An isoleucine on a strand of the target, a DUF2147 domain-containing protein from Pseudovibrio, stands out at this site: side chains from two helices and a strand of the starting minibinder gather around it. All the structures and binding effects here are computed, and none has been measured.

Target: MIRFLNASIKRLSIALSLFLLSYLHSFAGDPTGVWLRASGTSKIKITKCGEAYCGHLAWVKDPRNDIHNPDKSKRNRPLRGIQTVIDMKPDGENSWSGSLYNALDGKTYKGKMKLLSANKLSLKGCVLGGLICKGENWTRTQ

Starting binder: QNEKDEEKIIKILRMFRAIILENKKNGNGEDSEKTKKLEEAYKELAEFFESKFFDSDGDFDVDEEEFQEFFNQ

Folding the sequences together gives this model.
Amino acid sequence: MIRFLNASIKRLSIALSLFLLSYLHSFAGDPTGVWLRASGTSKIKITKCGEAYCGHLAWVKDPRNDIHNPDKSKRNRPLRGIQTVIDMKPDGENSWSGSLYNALDGKTYKGKMKLLSANKLSLKGCVLGGLICKGENWTRTQ
Amino acid sequence: QNEKDEEKIIKILRMFRAIILENKKNGNGEDSEKTKKLEEAYKELAEFFESKFFDSDGDFDVDEEEFQEFFNQ
Repeated sequence: MIRFLNASIKRLSIALSLFLLSYLHSFAGDPTGVWLRASGTSKIKITKCGEAYCGHLAWVKDPRNDIHNPDKSKRNRPLRGIQTVIDMKPDGENSWSGSLYNALDGKTYKGKMKLLSANKLSLKGCVLGGLICKGENWTRTQ
Repeated sequence: QNEKDEEKIIKILRMFRAIILENKKNGNGEDSEKTKKLEEAYKELAEFFESKFFDSDGDFDVDEEEFQEFFNQ
């Protein structure tokens, strides 16, 4: 009886380990791509930047300049091409934290992003050290 | 849904204002470090809710444990 249990446990442990390794590989998500904001007014291209992820405005429905930027020398640059998703580093499974630049108010917020599915990305901007957040979901277009 | 989020925002702002006013009335050095921190947090929070960042229809989340830790600093 004990010999059969030990052999079965060893076989189950090996199979479970192989299954878990395969399972982990299947669930590693990639946030790179082109994402449409919930409002439909802009698309963000997320790419890898070193060990983090960064995002730049790839398309804007209403082309404008970065007029609220705290750096006066940057206020005449167009919004298309600016970095809005800043240095998103891993903080959990399919989850990252870094910063978000909002061109509408010229402020940079603590940012959180989470890949909810292959084509759905949660973005949150936070204040008070991450205590209070507002967010939306982005939809992959590429 | 949005009504619940607005109620949460108003409650939080009222709590900050009440704490700030009580600290000032109690004469704990009207410009004490704690009062300055609370006023800065209130200003930051009010500006955040007034901003167009992720429209006010978005999800709000407050970690109650982190919220308590913030006030204990």

That isoleucine is the target's Ile132. Each mutant is compared with the parent sequence, meaning the best design so far. Substitutions are always in the binder.

## Mutant 1: Leu45Phe and Phe53Leu

Leu45, in helix 2, rests on the target's Ile132. Phe53, in a loop, lies against the target's Leu100, Asn102, Tyr109 and Gly125. Does predicted binding rise with Leu45Phe and Phe53Leu?

Result: Yes, it rises, and both carry forward. Phe45 still meets Ile132, while the binder's Phe49 lets go. Leu53 gives up Leu100, and its backbone hydrogen bond moves from the target's Lys134 to Arg37. The hydrophobic fit may be better, but neither substitution can be credited alone.

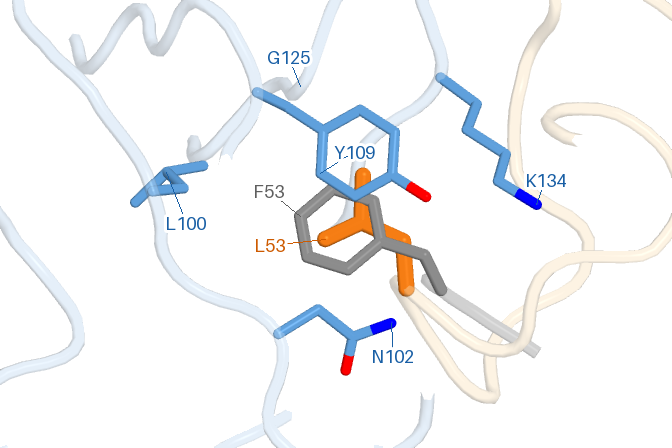
Phe53Leu near the target's Leu100, Asn102 and Tyr109, with the old side chain gray, the new one orange and target residues blue. Dashes in these pictures mark polar contacts in a single prediction; the discussion ignores those that don't recur across predictions.

## Mutant 2: Asp61His and Glu66Asp

Asp61, on the binder's strand, forms a salt bridge with the target's Lys124. Glu66, in helix 3, grazes the target's Leu131. Do Asp61His and Glu66Asp raise, lower or preserve modelled binding?

Result: They roughly preserve it, and the parent stays. His61 loses the salt bridge but keeps a backbone hydrogen bond to the target's Cys133, and Asp66 still grazes Leu131. The bridge seems dispensable.

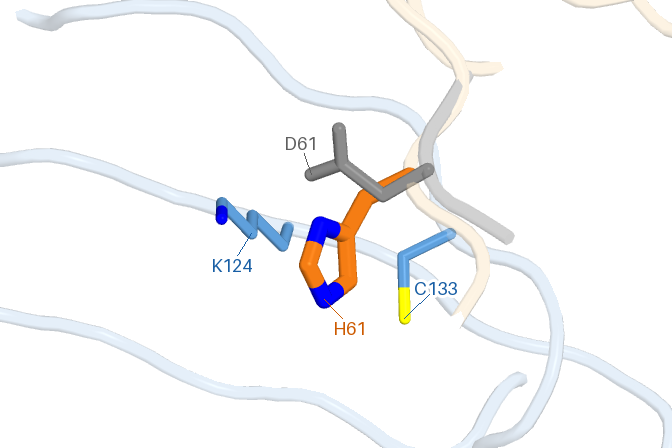
Asp61His beside the target's Lys124 and Cys133.

## Mutant 3: Leu53Ala

Leu53 sits against the target's Asn102, Tyr109 and Gly125. True or false: would Leu53Ala boost predicted affinity?

Result: False; it goes down. Ala53 still touches Asn102 and Tyr109 but no longer reaches Gly125, and neighboring contacts shift. A methyl group probably fills too little of this space.

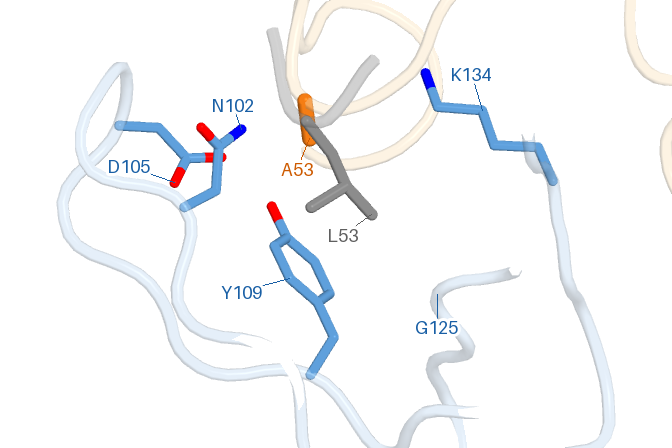
Leu53Ala with the target's Asn102, Tyr109 and Gly125.

## Mutant 4: Phe60Tyr

Phe60, on the strand, leans on the target's Ile132 and Lys134. Would one expect Phe60Tyr to bind less well than the parent?

Result: No, better binding is expected, and Tyr60 is kept. It leaves Ile132 but both packs against and hydrogen-bonds to Lys134, while the binder's Asp59 gains a backbone bond to the target's Gly135. A ring with a polar tip plausibly suits lysine's greasy stem and charged end.

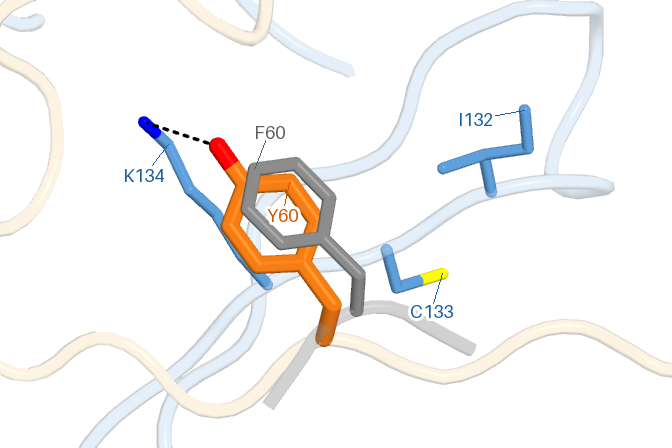
Phe60Tyr beside the target's Ile132, Cys133 and Lys134.

## Mutant 5: Asp59Glu

Asp59 pairs with the target's Gly135, backbone to backbone. Is Asp59Glu predicted to harm binding?

Result: Yes, it is deleterious in the model. The backbone bond survives, but contacts shift elsewhere, with the binder's Ile12 leaving Ile132. Nothing at position 59 itself explains the drop.

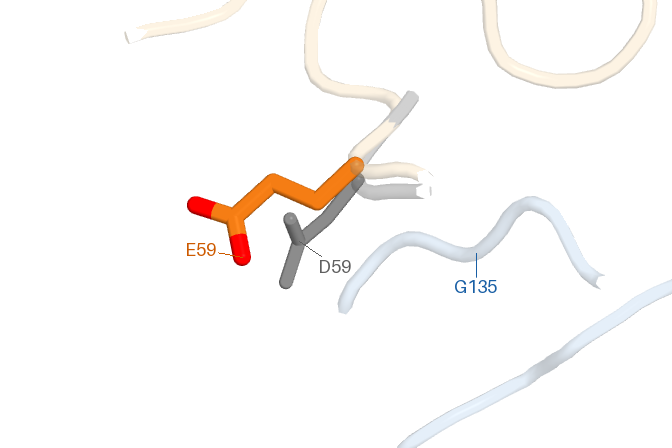
Asp59Glu next to the target's Gly135.

## Mutant 6: Lys52Gly

Lys52, in the loop after helix 2, lies on the target's Leu104. Does computed binding rise after Lys52Gly?

Result: Yes, it rises, and Gly52 joins the parent. Glycine hardly touches Leu104, but the binder's Ser51 gains a backbone hydrogen bond to Asn102, Phe54 reaches Leu100, and Glu47 forms a salt bridge with Lys107. Glycine's flexibility may let the loop settle better, although Leu53 loses some packing.

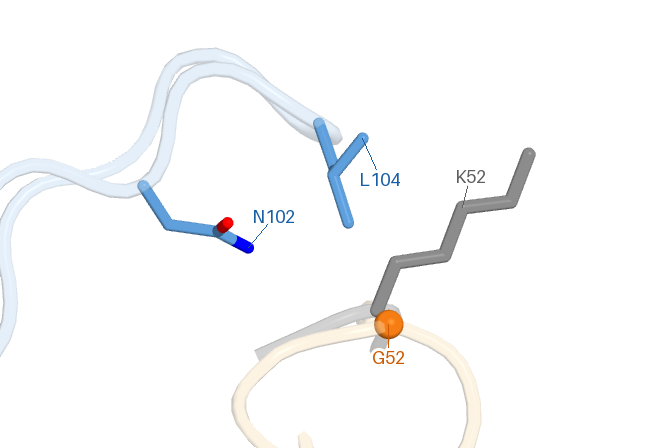
Lys52Gly near the target's Asn102 and Leu104.

## Mutant 7: Asp61Glu

Asp61 holds the target's Lys124 by charge and Cys133 through its backbone. Does Asp61Glu raise, lower or preserve predicted binding?

Result: It roughly preserves it, so the parent keeps Asp61. Glutamate retains both interactions and adds packing against Lys124, to no clear benefit. This position appears tolerant.

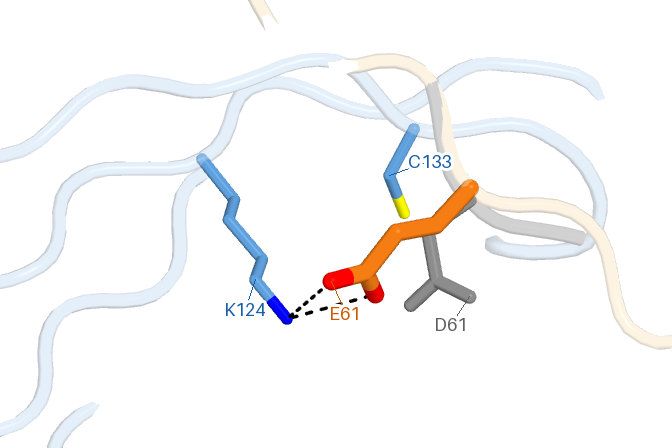
Asp61Glu with the target's Lys124 and Cys133.

## Mutant 8: Phe16Tyr and Phe67Ser

Phe16, in helix 1, brushes the target's Leu128 and Ile132. Phe67, in helix 3, rests on the target's Leu131. True or false: would Phe16Tyr with Phe67Ser boost modelled affinity?

Result: False; it drops sharply. Both new residues only skim Leu131, and the binder's Ile12 leaves Ile132. Each substitution adds polarity beside a hydrophobic patch, so either could be responsible.

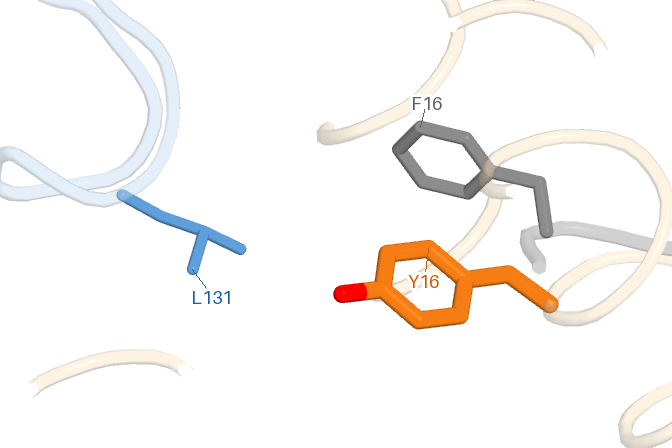
Phe16Tyr near the target's Leu131, with the old binder laid onto the new pose.

## Mutant 9: Ile12Trp and Ser51Leu

Ile12, in helix 1, touches the target's Ile132. Ser51, at the end of helix 2, makes a backbone hydrogen bond to the target's Asn102. Would one expect weaker binding from Ile12Trp with Ser51Leu?

Result: Yes, far weaker binding is expected. The binder cannot be placed reliably, so there are no new contacts to interpret. Either larger side chain might cause crowding, but that is a guess.

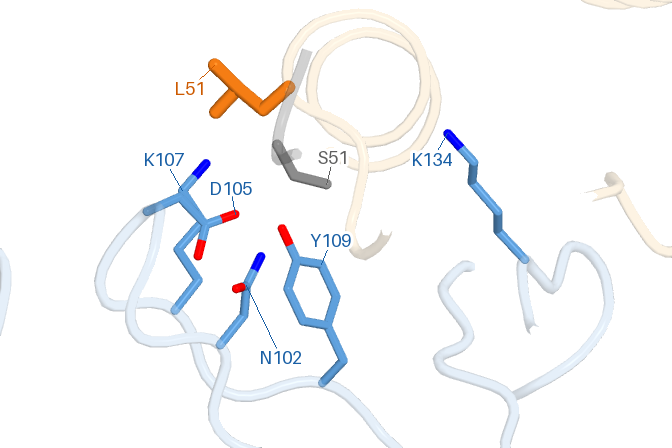
Ser51Leu with the target's Asn102, Asp105, Lys107 and Tyr109.

## Mutant 10: Ala41Gln

Ala41, in helix 2, sits against the target's Leu128. Is Ala41Gln deleterious to predicted binding?

Result: Yes, it is. Gln41 still meets Leu128, but the binder's Ile12 loses Ile132. The longer side chain may nudge the helices out of position.

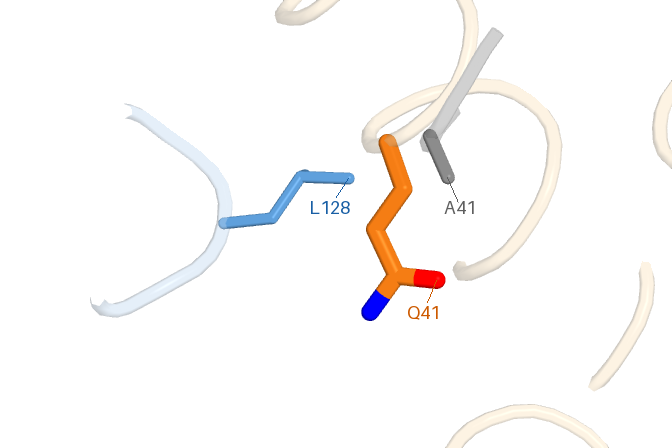
Ala41Gln beside the target's Leu128.

## Mutant 11: Asp59Val and Asp61Glu

Asp59 and Asp61 pair through their backbones with the target's Gly135 and Cys133, and Asp61 also bridges to Lys124. Does modelled binding rise with Asp59Val and Asp61Glu?

Result: Yes, it rises, and both carry forward. Those interactions persist, and Glu61 adds packing on Lys124. Asp61Glu alone was neutral on the same parent, which points to Val59 or to the combination. Valine favors strand geometry and may steady the pairing.

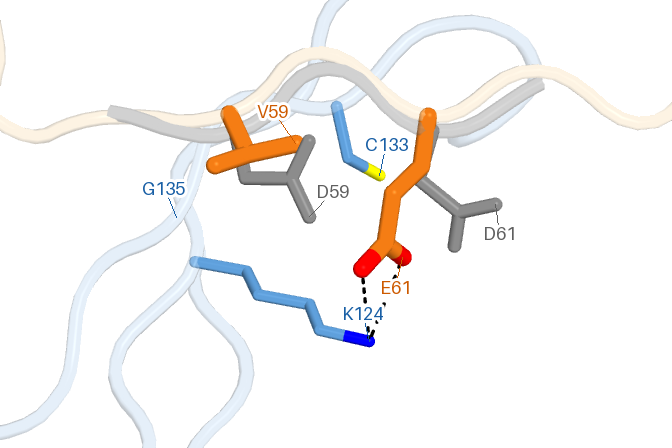
Asp59Val and Asp61Glu along the target's Lys124, Cys133 and Gly135.

## Mutant 12: Glu6Lys and Val59Glu

Glu6, in helix 1, has no lasting contact with the target. Val59 makes the backbone bond to the target's Gly135. Do Glu6Lys and Val59Glu raise, lower or preserve computed binding?

Result: They lower it greatly. Lys6 also makes no lasting contact, Glu59 keeps the bond, and the binder's Ile12 leaves Ile132. Glu59 is suspect given mutant 5, though Lys6 may contribute.

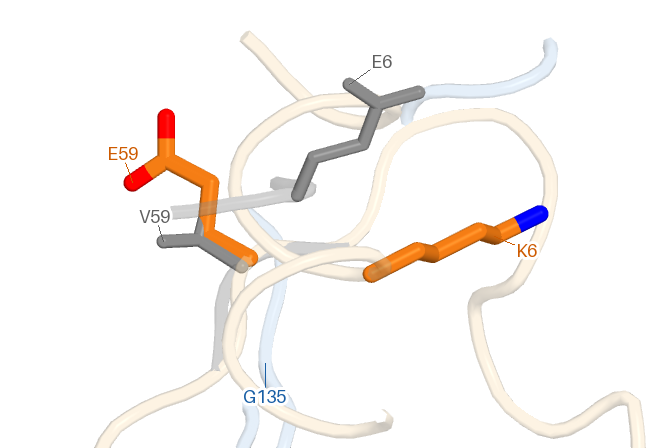
Val59Glu and Glu6Lys, shown with the target's Gly135.

## Mutant 13: Ala41Leu and Val59Glu

Ala41 touches the target's Leu128, and Val59 pairs with its Gly135. True or false: would Ala41Leu with Val59Glu boost predicted affinity?

Result: False; it falls steeply. Both contacts remain, so they do not explain the loss. Extra bulk at 41 and glutamate at 59 each fared poorly before, and both may cost something here.

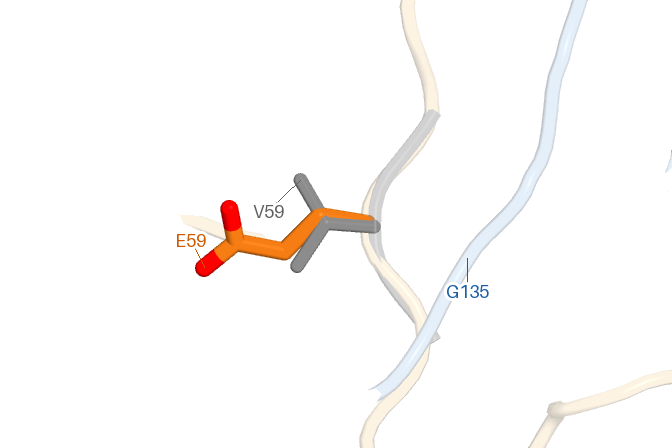
Val59Glu beside the target's Gly135.

## Mutant 14: Ala41Met

Ala41 meets the target's Leu128 with just a methyl group. Would one expect Ala41Met to bind less well than the parent?

Result: Yes, weaker binding is expected. Met41 keeps Leu128, but the binder's loop contacts rearrange and its Ile12 again leaves Ile132. Since polar glutamine and nonpolar methionine both lose ground, size is the likelier problem.

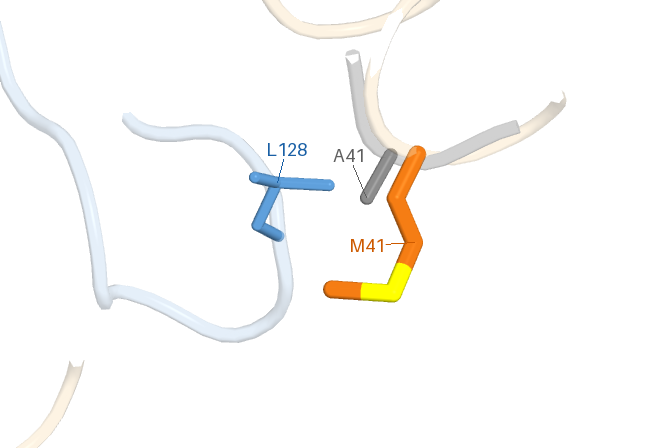
Ala41Met against the target's Leu128.

## Mutant 15: Phe70Leu

Phe70, in helix 3, covers the target's Leu131. Is Phe70Leu deleterious to modelled binding?

Result: Yes, it is. Leu70 still touches Leu131, while farther away the binder's Leu53 loses the target's Tyr109. The broader ring may cover Leu131 better, though the contacts do not settle it.

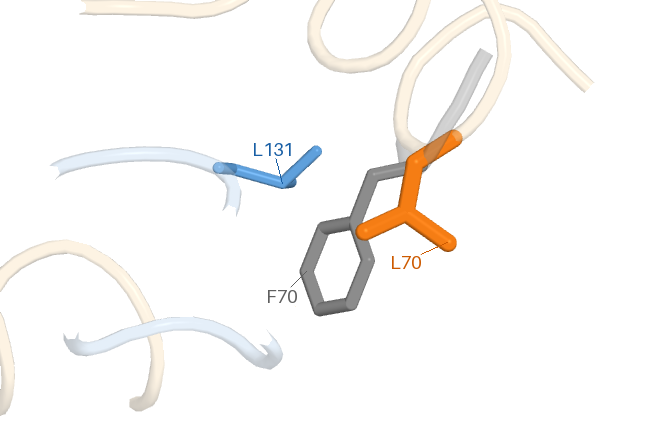
Phe70Leu next to the target's Leu131.

## Mutant 16: Phe16Ser and Glu47Ile

Phe16 lightly touches the target's Leu128 and Ile132. Glu47, in helix 2, forms a salt bridge with the target's Lys107. Does predicted binding rise with Phe16Ser and Glu47Ile?

Result: No, it falls a long way. Ser16 has no stable contact, Ile47 only packs against Lys107, and the binder's Leu53 and Phe54 lose some partners. The missing ring, the missing charge or both could be the cause.

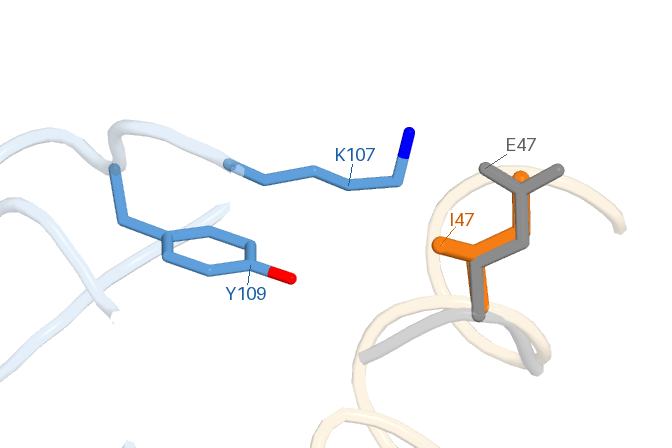
Glu47Ile with the target's Lys107 and Tyr109.

## What this target wants

The best design is mutant 11, which carries Leu45Phe, Lys52Gly, Phe53Leu, Asp59Val, Phe60Tyr and Asp61Glu. Its modelled interface is confident, and it is predicted to bind far better than the start.

Final binder: QNEKDEEKIIKILRMFRAIILENKKNGNGEDSEKTKKLEEAYKEFAEFFESGLFDSDGVYEVDEEEFQEFFNQ

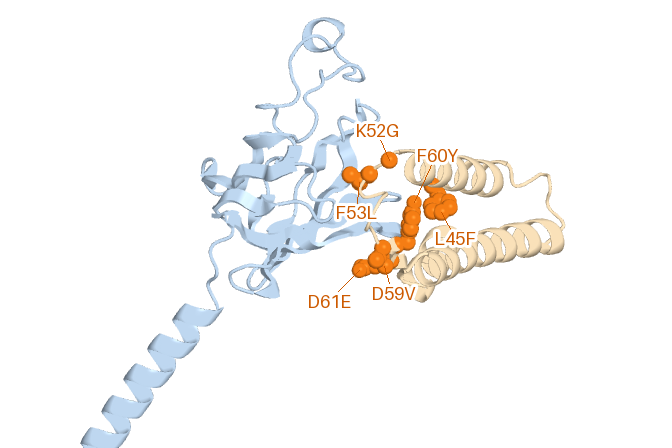
The final complex, with the target pale blue, the binder pale orange and side chains that differ from the start as orange spheres.

The predictions favor hydrophobic cover for the target's Ile132, supplied by the binder's Ile12, Phe45, Phe48 and Val62, and phenylalanine at 70 over the target's Leu131. Phe48 and Phe54 spread broadly across the site, though neither was varied. In the loop, glycine is preferred at 52, and leucine over alanine at 53.

They also favor a binder strand paired with the target's Cys133 and Gly135, with valine at 59 and tyrosine at 60 against the target's Lys134. Position 61 is forgiving, and the modelled gains come without any clear need for its salt bridge.

The models argue against glutamate at 59 and side chains larger than alanine at 41. Paired substitutions also caution, less conclusively, against enlarging Ile12 and Ser51, making Phe16 and Phe67 more polar, or removing the charge of Glu47.